# Designing a minibinder against a bacterial KR domain-containing protein

The target is a bacterial KR domain-containing protein, and the sequence used here may represent only one domain. Its binding site consists mainly of a β-strand, a neighbouring helix and the loops around them.

Target sequence: MKLKRRVAIVTGGASGIGAATVRRFVAEGATVVLTDLSERGELLAHELAGAGYAVRSSRVDVTRKHEVRELVAAVVLEFDRLDIMVANAGIAQQAVPVESLTSEAWR

Starting design, an 81-residue minibinder: DDDDDDRNLIIIIVLTASITEESLEHLKEFVKPTIETFKEYEDDKDRKPELRFVLDASLNPKEAKRAKKLAKKLYKSVFSN

Predicted structure:
Amino acid sequence: MKLKRRVAIVTGGASGIGAATVRRFVAEGATVVLTDLSERGELLAHELAGAGYAVRSSRVDVTRKHEVRELVAAVVLEFDRLDIMVANAGIAQQAVPVESLTSEAWR
Amino acid sequence: DDDDDDRNLIIIIVLTASITEESLEHLKEFVKPTIETFKEYEDDKDRKPELRFVLDASLNPKEAKRAKKLAKKLYKSVFSN
């Protein structure tokens, strides 16, 4: 498992790209906290937790700095680490592969 | 990424065709508090978070160029206080 013992937060994790990311990360052994304002986030987390994956949901309005700070602090306090944060910057028409790009080469 | 549990925090920004200047501001307000909170609990104050960008595979060259331009602005904004 490539992500064993890693802790990740995935924003927008109940929809499209976010949900695919959550499913991939837990399949690779990560603990995932997904965020979504909808009930679908809680349903996805419950489904995956029922399948034995380490996942939970949190309803966080990522436009509110206070909620973001509280989310990060809670994750670090509960899991003693945070390794990966995935922020979805818009709407994709299809799932986007998560790639390891070291400091994206700009030139 | 790899399974190295000694790594810095990796923040992955997924860039899509719908990214805008407004999206950039929201991302900044998400990424900066994340880094600041992480550093409060990090023992090694010299460790820096890694910010990585992933482009949506469906982007055409014009969209990709625009997304990269906005990503560069975000990177500078996050690491230039």

In the starting model, the binder's first strand pairs with the target's backbone from Asp83 to Ala89, while its first helix lies against the target helix bearing Lys65 to Leu77. All structures and effects come from comparing computer predictions of the interface, and none is measured. Each candidate is built on the best design so far, the current lead, and compared with it. Changes are always in the binder.

## 1. Asp3Lys, Ile12Phe and Glu36Tyr

This candidate is predicted to bind far more weakly than the starting design. Previously, Ile12 paired with the backbone of target Met85 and Ala87 and touched Val86, Glu36 formed a salt bridge with target Arg69, and Asp3 had no stable contact. The new binder cannot be placed reliably, so its contacts are unknown. A bulky ring in the paired strand and a lost charge pair are both plausible causes.

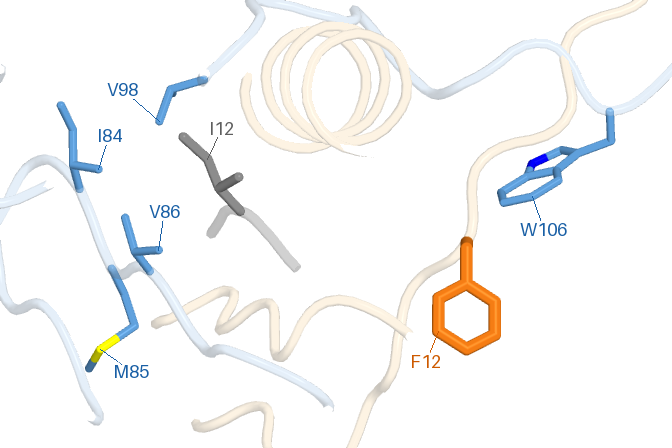
Ile12Phe, overlaid on the earlier pose near target Ile84, Met85 and Val86, with the old side chain gray, the new one orange and target residues blue. Throughout, dashed lines are the polar contacts of just the one model drawn; the text follows the consensus of the predictions, so the two can differ.

## 2. Tyr41Lys and Leu51Ala

Predicted binding is essentially unchanged, and the starting design remains the lead. Helix residue Tyr41 rests against target Ala73, Val76 and Leu77, whereas lysine keeps only Val76. Position 51, in the second strand, has no lasting contact in either form. The binder also moves, bringing Ala57 to target Val96 and Lys72 and Tyr75 to target Trp106, which may offset the loss.

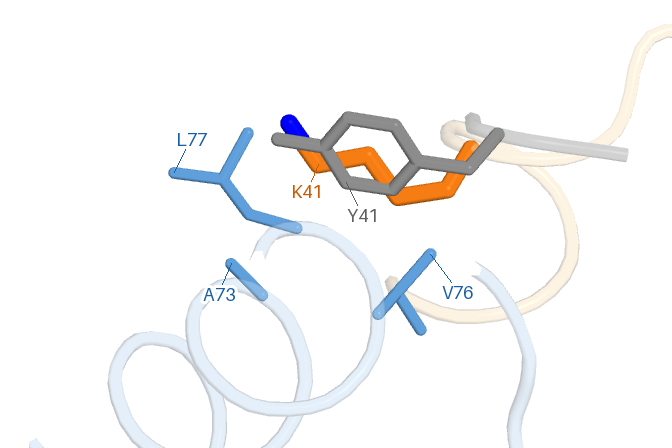
Tyr41Lys beside target Ala73, Val76 and Leu77.

## 3. Ile19Tyr and Ser58Asn

These loop changes come out level in the prediction and are not kept. Tyr19 reaches target Ala92, where isoleucine had no regular partner, and position 58 stays free. Binder Arg47 also gains a hydrogen bond to the backbone of target Leu82. Added contacts do not necessarily improve a design.

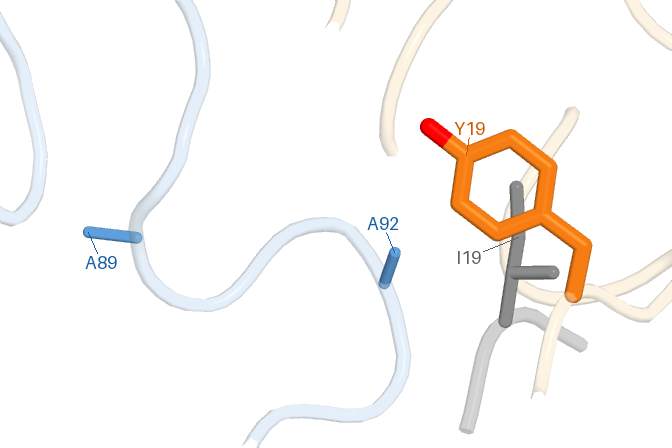
Ile19Tyr near target Ala89 and Ala92.

## 4. Pro33Thr and Glu42Met

The pair is predicted to improve binding greatly, and this candidate becomes the current lead. Thr33 touches the same target residues as proline: Lys65, Val68 and Arg69. Unlike proline, it has a backbone NH, which may steady the binder's helix. Further along, Glu42 had no stable partner, but Met42 lies against target Val76 and Arg81, whose nonpolar portions should suit its flexible, hydrophobic chain.

Binder Thr37, Phe38 and Asp56 gain contacts with target Arg69, Leu82 and Ile17, respectively, while the Glu36 salt bridge disappears. Neither change can be credited alone.

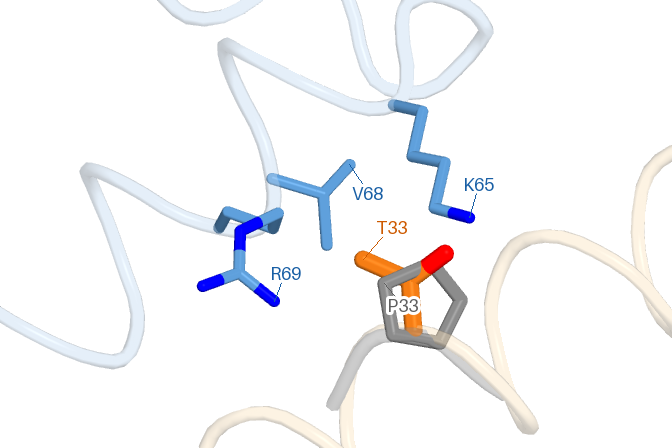
Pro33Thr beside target Lys65, Val68 and Arg69.

## 5. Asp2Asn and Val14Thr

The prediction barely moves, so the lead stands. Strand residue Val14 touches target Ile17 and Asn88. Threonine, similar in shape, trades that packing for a hydrogen bond to Asn88 and preserves the backbone bond to Ala87. Position 2 has no persistent contact either way, and binder Asp56 leaves target Ile17.

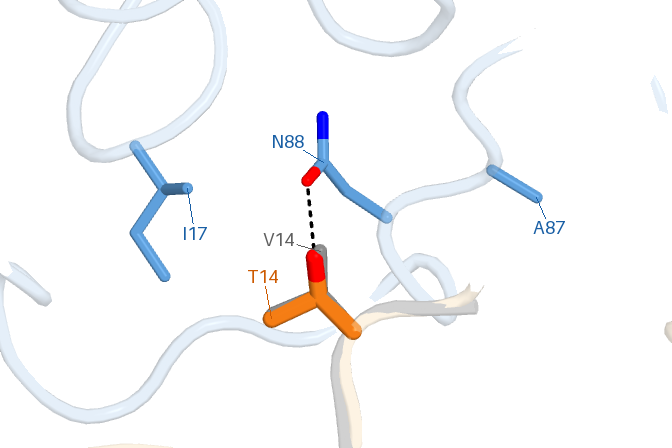
Val14Thr near target Ile17, Ala87 and Asn88, with the old binder overlaid on the new pose.

## 6. Ile10Val and Glu29Asp

Shortening these side chains has no clear effect on predicted binding, and neither change is kept. Position 10 pairs with target Asp83 and Met85 through its backbone, which valine does as well as isoleucine. In the helix, Glu29 only grazes target Lys65 in the current lead, so little seems to be lost when aspartate falls short.

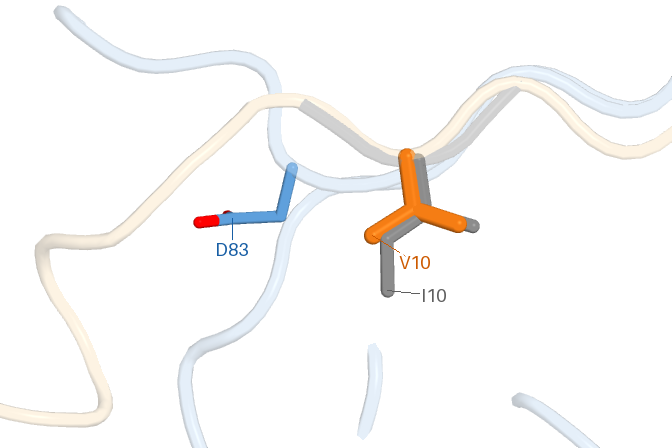
Ile10Val beside target Asp83, with the old binder overlaid on the new pose.

## 7. Val14Ile and Tyr41Glu

This candidate is predicted to bind about as tightly as the lead, which stays in place. Ile14 retains valine's contacts, adding target Val86 and a backbone bond to Ala89. Glu41 keeps target Ala73 and Val76 but loses Leu77, and binder Glu36 regains its salt bridge with target Arg69. Gains and losses may cancel, or position 41 may not need a ring.

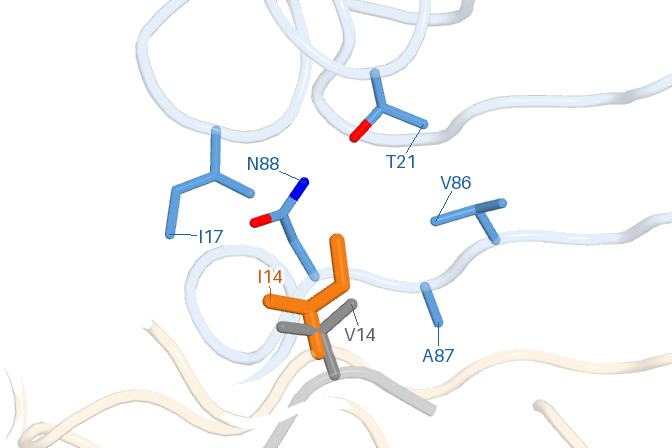
Val14Ile among target Ile17, Val86, Ala87 and Asn88.

## 8. Leu27Ala, Phe30Gln and Thr33Val

Together, these helix changes are predicted to impair binding and are dropped. Phe30 sits in a largely hydrophobic patch of target Thr11, Val62, Val68, Met85 and Ala87, of which polar glutamine retains only Val62. Val33 keeps threonine's partners, while position 27 swaps a faint contact with target Ala87 for one with Ala89.

Binder Ile11 loses target Met85 and Asp56 loses Ile17, although Ile12 and Ser23 gain contacts. Removing the ring is the likeliest cause, but it is not tested alone.

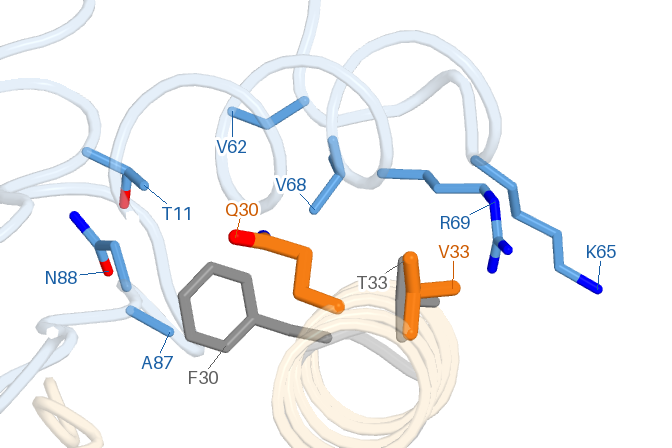
Phe30Gln and Thr33Val near target Thr11, Val62, Lys65, Val68, Arg69 and Ala87.

## 9. Glu29Phe, Met42Tyr and Asp56Arg

The candidate comes out far behind in the prediction, leaving the lead in place. Phe29 rests more fully on target Lys65 than glutamate did. Loop residue Arg56 keeps target Ile17 and adds Ala95 and a hydrogen bond to the Gln94 backbone. However, Tyr42 holds only Arg81, giving up methionine's contact with Val76, and binder Thr37 and Phe38 lose target Arg69 and Leu82. The rigid tyrosine may unseat this end of the helix, though the other changes could contribute.

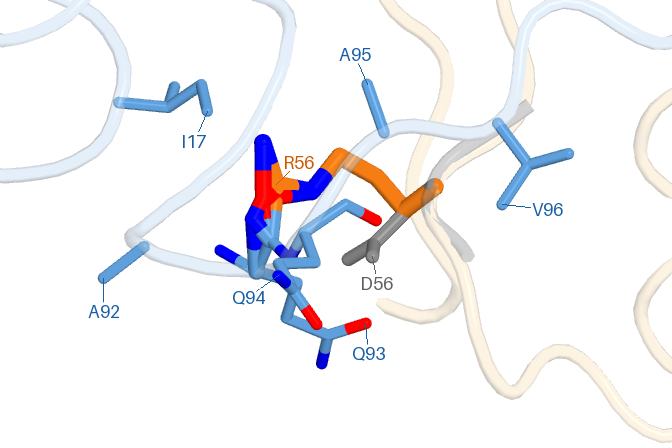
Asp56Arg near target Ile17, Gln94 and Ala95, with the old binder overlaid on the new pose.

## 10. Ile12Leu and Glu40Asp

These conservative changes leave predicted binding much as it was and are set aside. Leu12 preserves the backbone pairing with target Met85 and Ala87 and the contact with Val86. Helix residue Asp40, like glutamate, forms a salt bridge with target Arg69. Binder Ile19 picks up target Ala89, to no evident benefit.

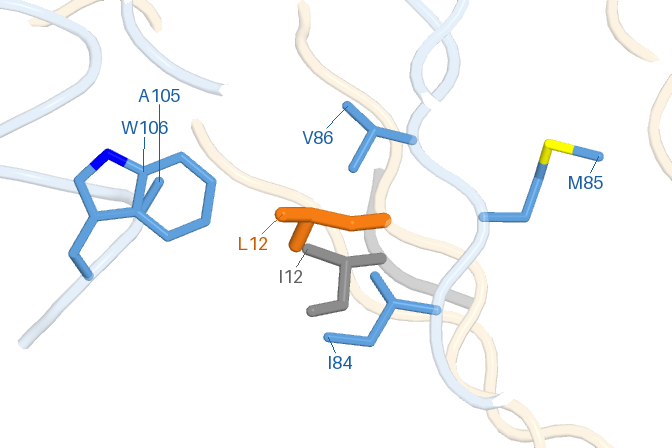
Ile12Leu beside target Ile84, Met85 and Val86.

## 11. Ile12Val, Phe38His and Ser77Ala

This combination is predicted to bind more tightly and becomes the current lead. Val12 keeps isoleucine's contacts. In the first helix, His38 lies against target Leu82 as phenylalanine did, but its polar ring also hydrogen-bonds to that residue's backbone. Position 77, in the second helix, has no stable target contact before or after, although alanine generally favors helices. The new hydrogen bond is a plausible, unproven source of the gain.

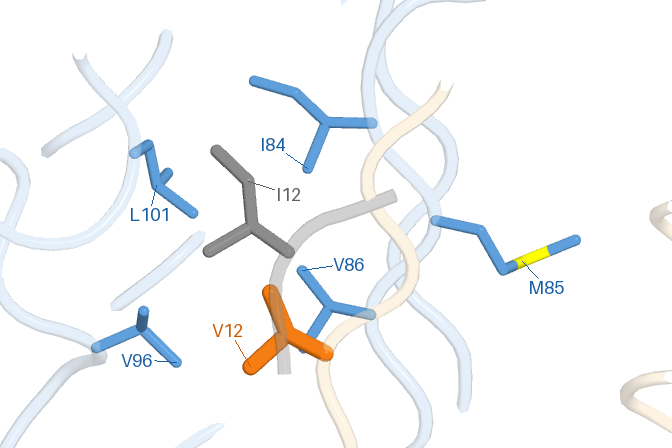
Ile12Val beside target Ile84, Met85 and Val86.

## 12. Arg7Lys, Val12Ile and Val14Thr

No clear difference in binding is predicted, so the lead is retained. Ile12 adds target Ile84 to valine's contacts. Thr14 hydrogen-bonds to target Asn88, this time keeping the packing against Ile17 and Asn88 too. Loop position 7 has no regular partner with either basic residue.

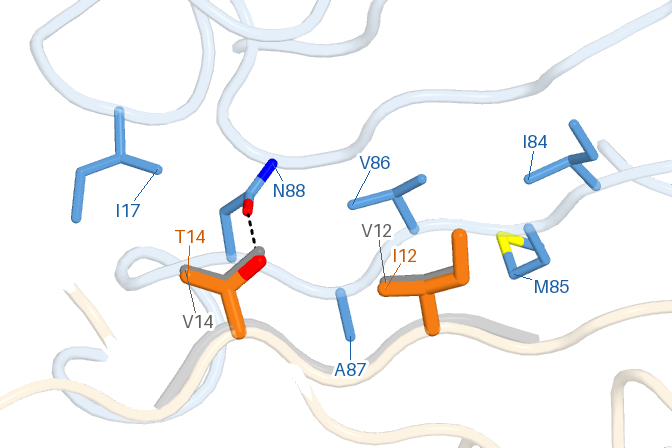
Val14Thr and Val12Ile near target Ile17 and Ile84 to Asn88, with the old binder overlaid on the new pose.

## 13. Val12Ile and His26Lys

The candidate ties with the lead in the prediction and is not adopted. Ile12 matches valine's contacts with target Met85, Val86 and Ala87, and helix position 26 makes no lasting contact either way. Since restoring isoleucine appears harmless, the gain in candidate 11 probably comes from its other changes.

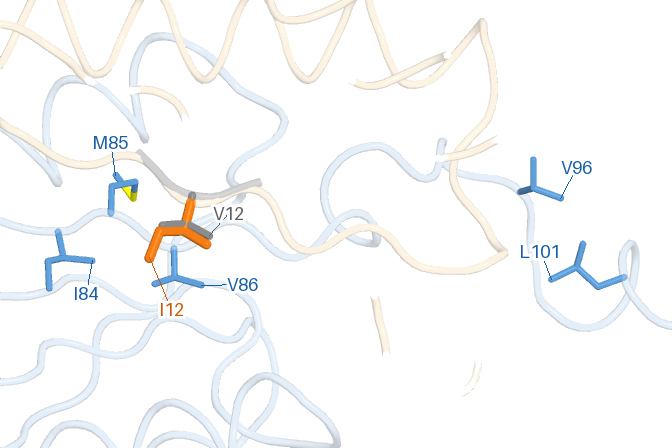
Val12Ile beside target Ile84, Met85 and Val86.

## 14. Asn8Leu and Tyr41Gly

Here the binder is predicted to bind more weakly, and the lead holds. Loop position 8 only brushes target Asp83 in either form. Gly41 gives up tyrosine's contacts with target Ala73 and Leu77 and scarcely reaches Val76. The binder repositions, and its Val14 loses target Ile17. Lysine and glutamate were tolerated at position 41, so the likely problem is that glycine offers no side chain and tends to destabilize helices.

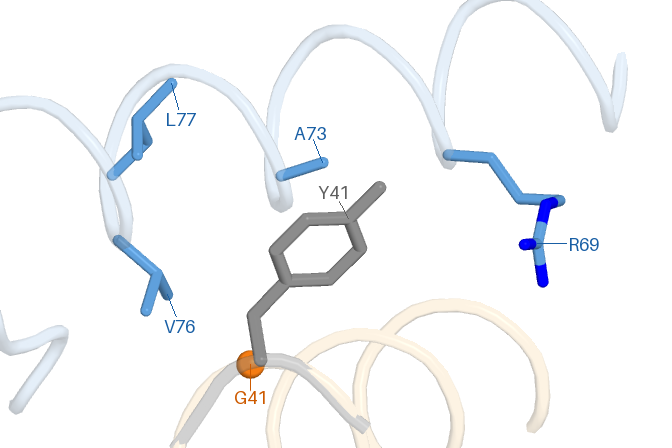
Tyr41Gly beside target Ala73, Val76 and Leu77.

## 15. Val14Thr, Leu24Val and Val54Ala

Predicted binding holds steady, and the changes are not carried forward. Thr14 loses target Ile17 but adds a hydrogen bond to Asn88 and a backbone bond to Ala89. Helix position 24 remains without a stable partner, and Ala54, in the second strand, loses only a marginal contact with target Val96. A new salt bridge from binder Asp4 to target Arg6 brings no visible advantage.

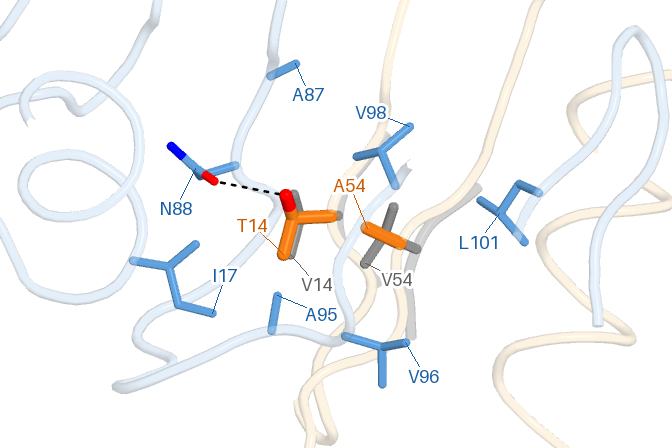
Val14Thr and Val54Ala near target Ile17, Ala87, Asn88 and Val96.

## 16. Val12Ile and Val54Ala

This pair comes out even in the prediction, so the lead continues. The binder settles somewhat differently, yet Ile12 preserves valine's strand pairing and contact with target Val86. Ala54 again lets go of target Val96, suggesting that this light contact matters little.

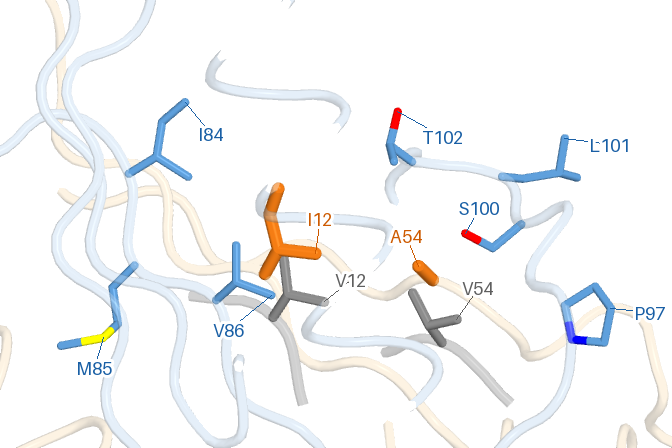
Val12Ile and Val54Ala near target Ile84, Met85, Val86 and Leu101.

## 17. Leu9Asn, Val12Thr and Glu50Arg

These changes are predicted to impair binding severely and are discarded. Strand residue Leu9 lies against target Leu82, Asp83 and Ile84, but asparagine holds none of them. Position 50, in the second strand, has no stable contact in either form.

The first strand slips out of register. Thr12 leaves target Val86 for Ile84 and pairs with Asp83 and Met85, displacing binder Ile10. Binder Ile13 replaces Ile11 against target Met85, and Val14 moves to Met85 and Val86. Hydrophobic side chains at 9 and 12 probably set the alignment, though their effects cannot be separated.

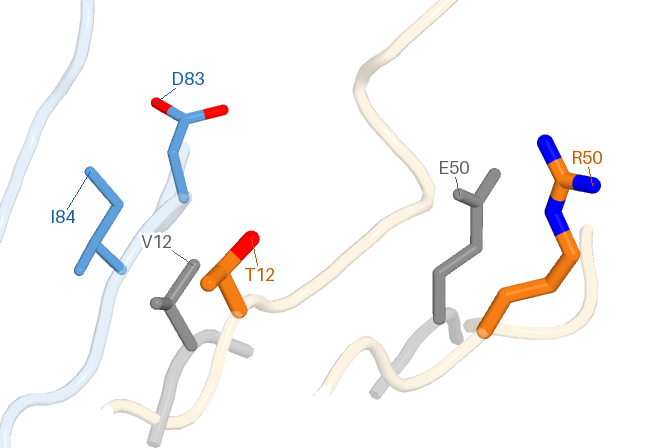
Val12Thr and Glu50Arg, with target Asp83 and Ile84 shown and the old binder overlaid on the new pose.

## 18. Asn8Leu and Val14Thr

The prediction shows no real change, and the lead is kept. Leu8, like asparagine, merely skims target Asp83. Thr14 keeps target Ile17 and Ala87 and exchanges packing against Asn88 for a hydrogen bond, while binder Asp6 gains a salt bridge with target Arg81. Leu8 seems harmless here, which further implicates Gly41 in candidate 14.

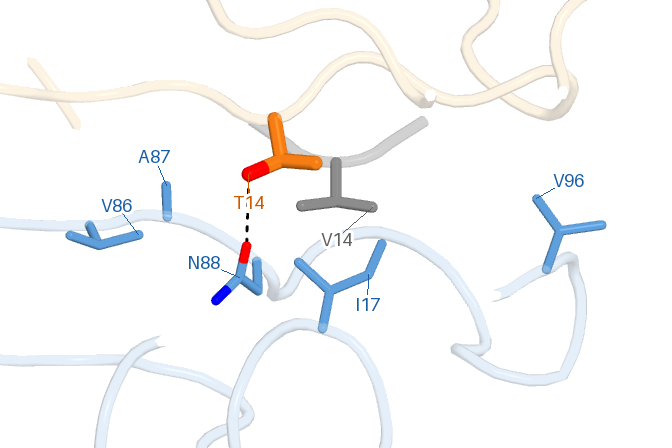
Val14Thr among target Ile17, Ala87 and Asn88.

## What this target wants from a binder

The best design is candidate 11, carrying Ile12Val, Pro33Thr, Phe38His, Glu42Met and Ser77Ala. It is predicted to bind far more tightly than the starting design, with a confidently modelled interface.

Final sequence: DDDDDDRNLIIVIVLTASITEESLEHLKEFVKTTIETHKEYMDDKDRKPELRFVLDASLNPKEAKRAKKLAKKLYKAVFSN

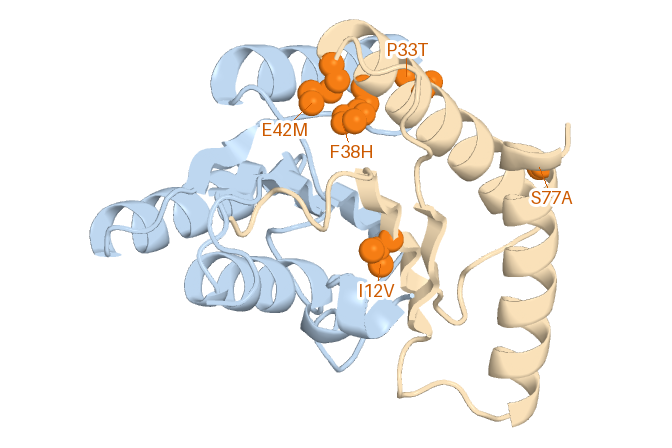
The final complex, with the target pale blue, the binder pale orange and side chains that differ from the start as orange spheres.

The predictions favor a hydrophobic binder strand whose positions 10, 12 and 14 pair with the target backbone from Asp83 to Ala87. Leu9 and Ile11 supply packing alongside. Position 12 accepts valine, isoleucine or leucine, and position 14 accepts valine, isoleucine or threonine.

On the binder's helix, they favor Phe30 in the patch around target Val68 and Met85, and an acidic residue at 40 facing target Arg69. The improvements combine Thr33 with a flexible, hydrophobic Met42 against target Val76 and Arg81, then add a set of changes including His38, which hydrogen-bonds to target Leu82. Position 41 appears to need a side chain that reaches target Val76, though not necessarily an aromatic one.

The predictions argue against polar residues at 9, 12 and 30, bulky rings at 12 and 42, and glycine at 41, although each was tried alongside other changes. Extra contacts from the binder's loops and acidic tail bring no clear predicted gain.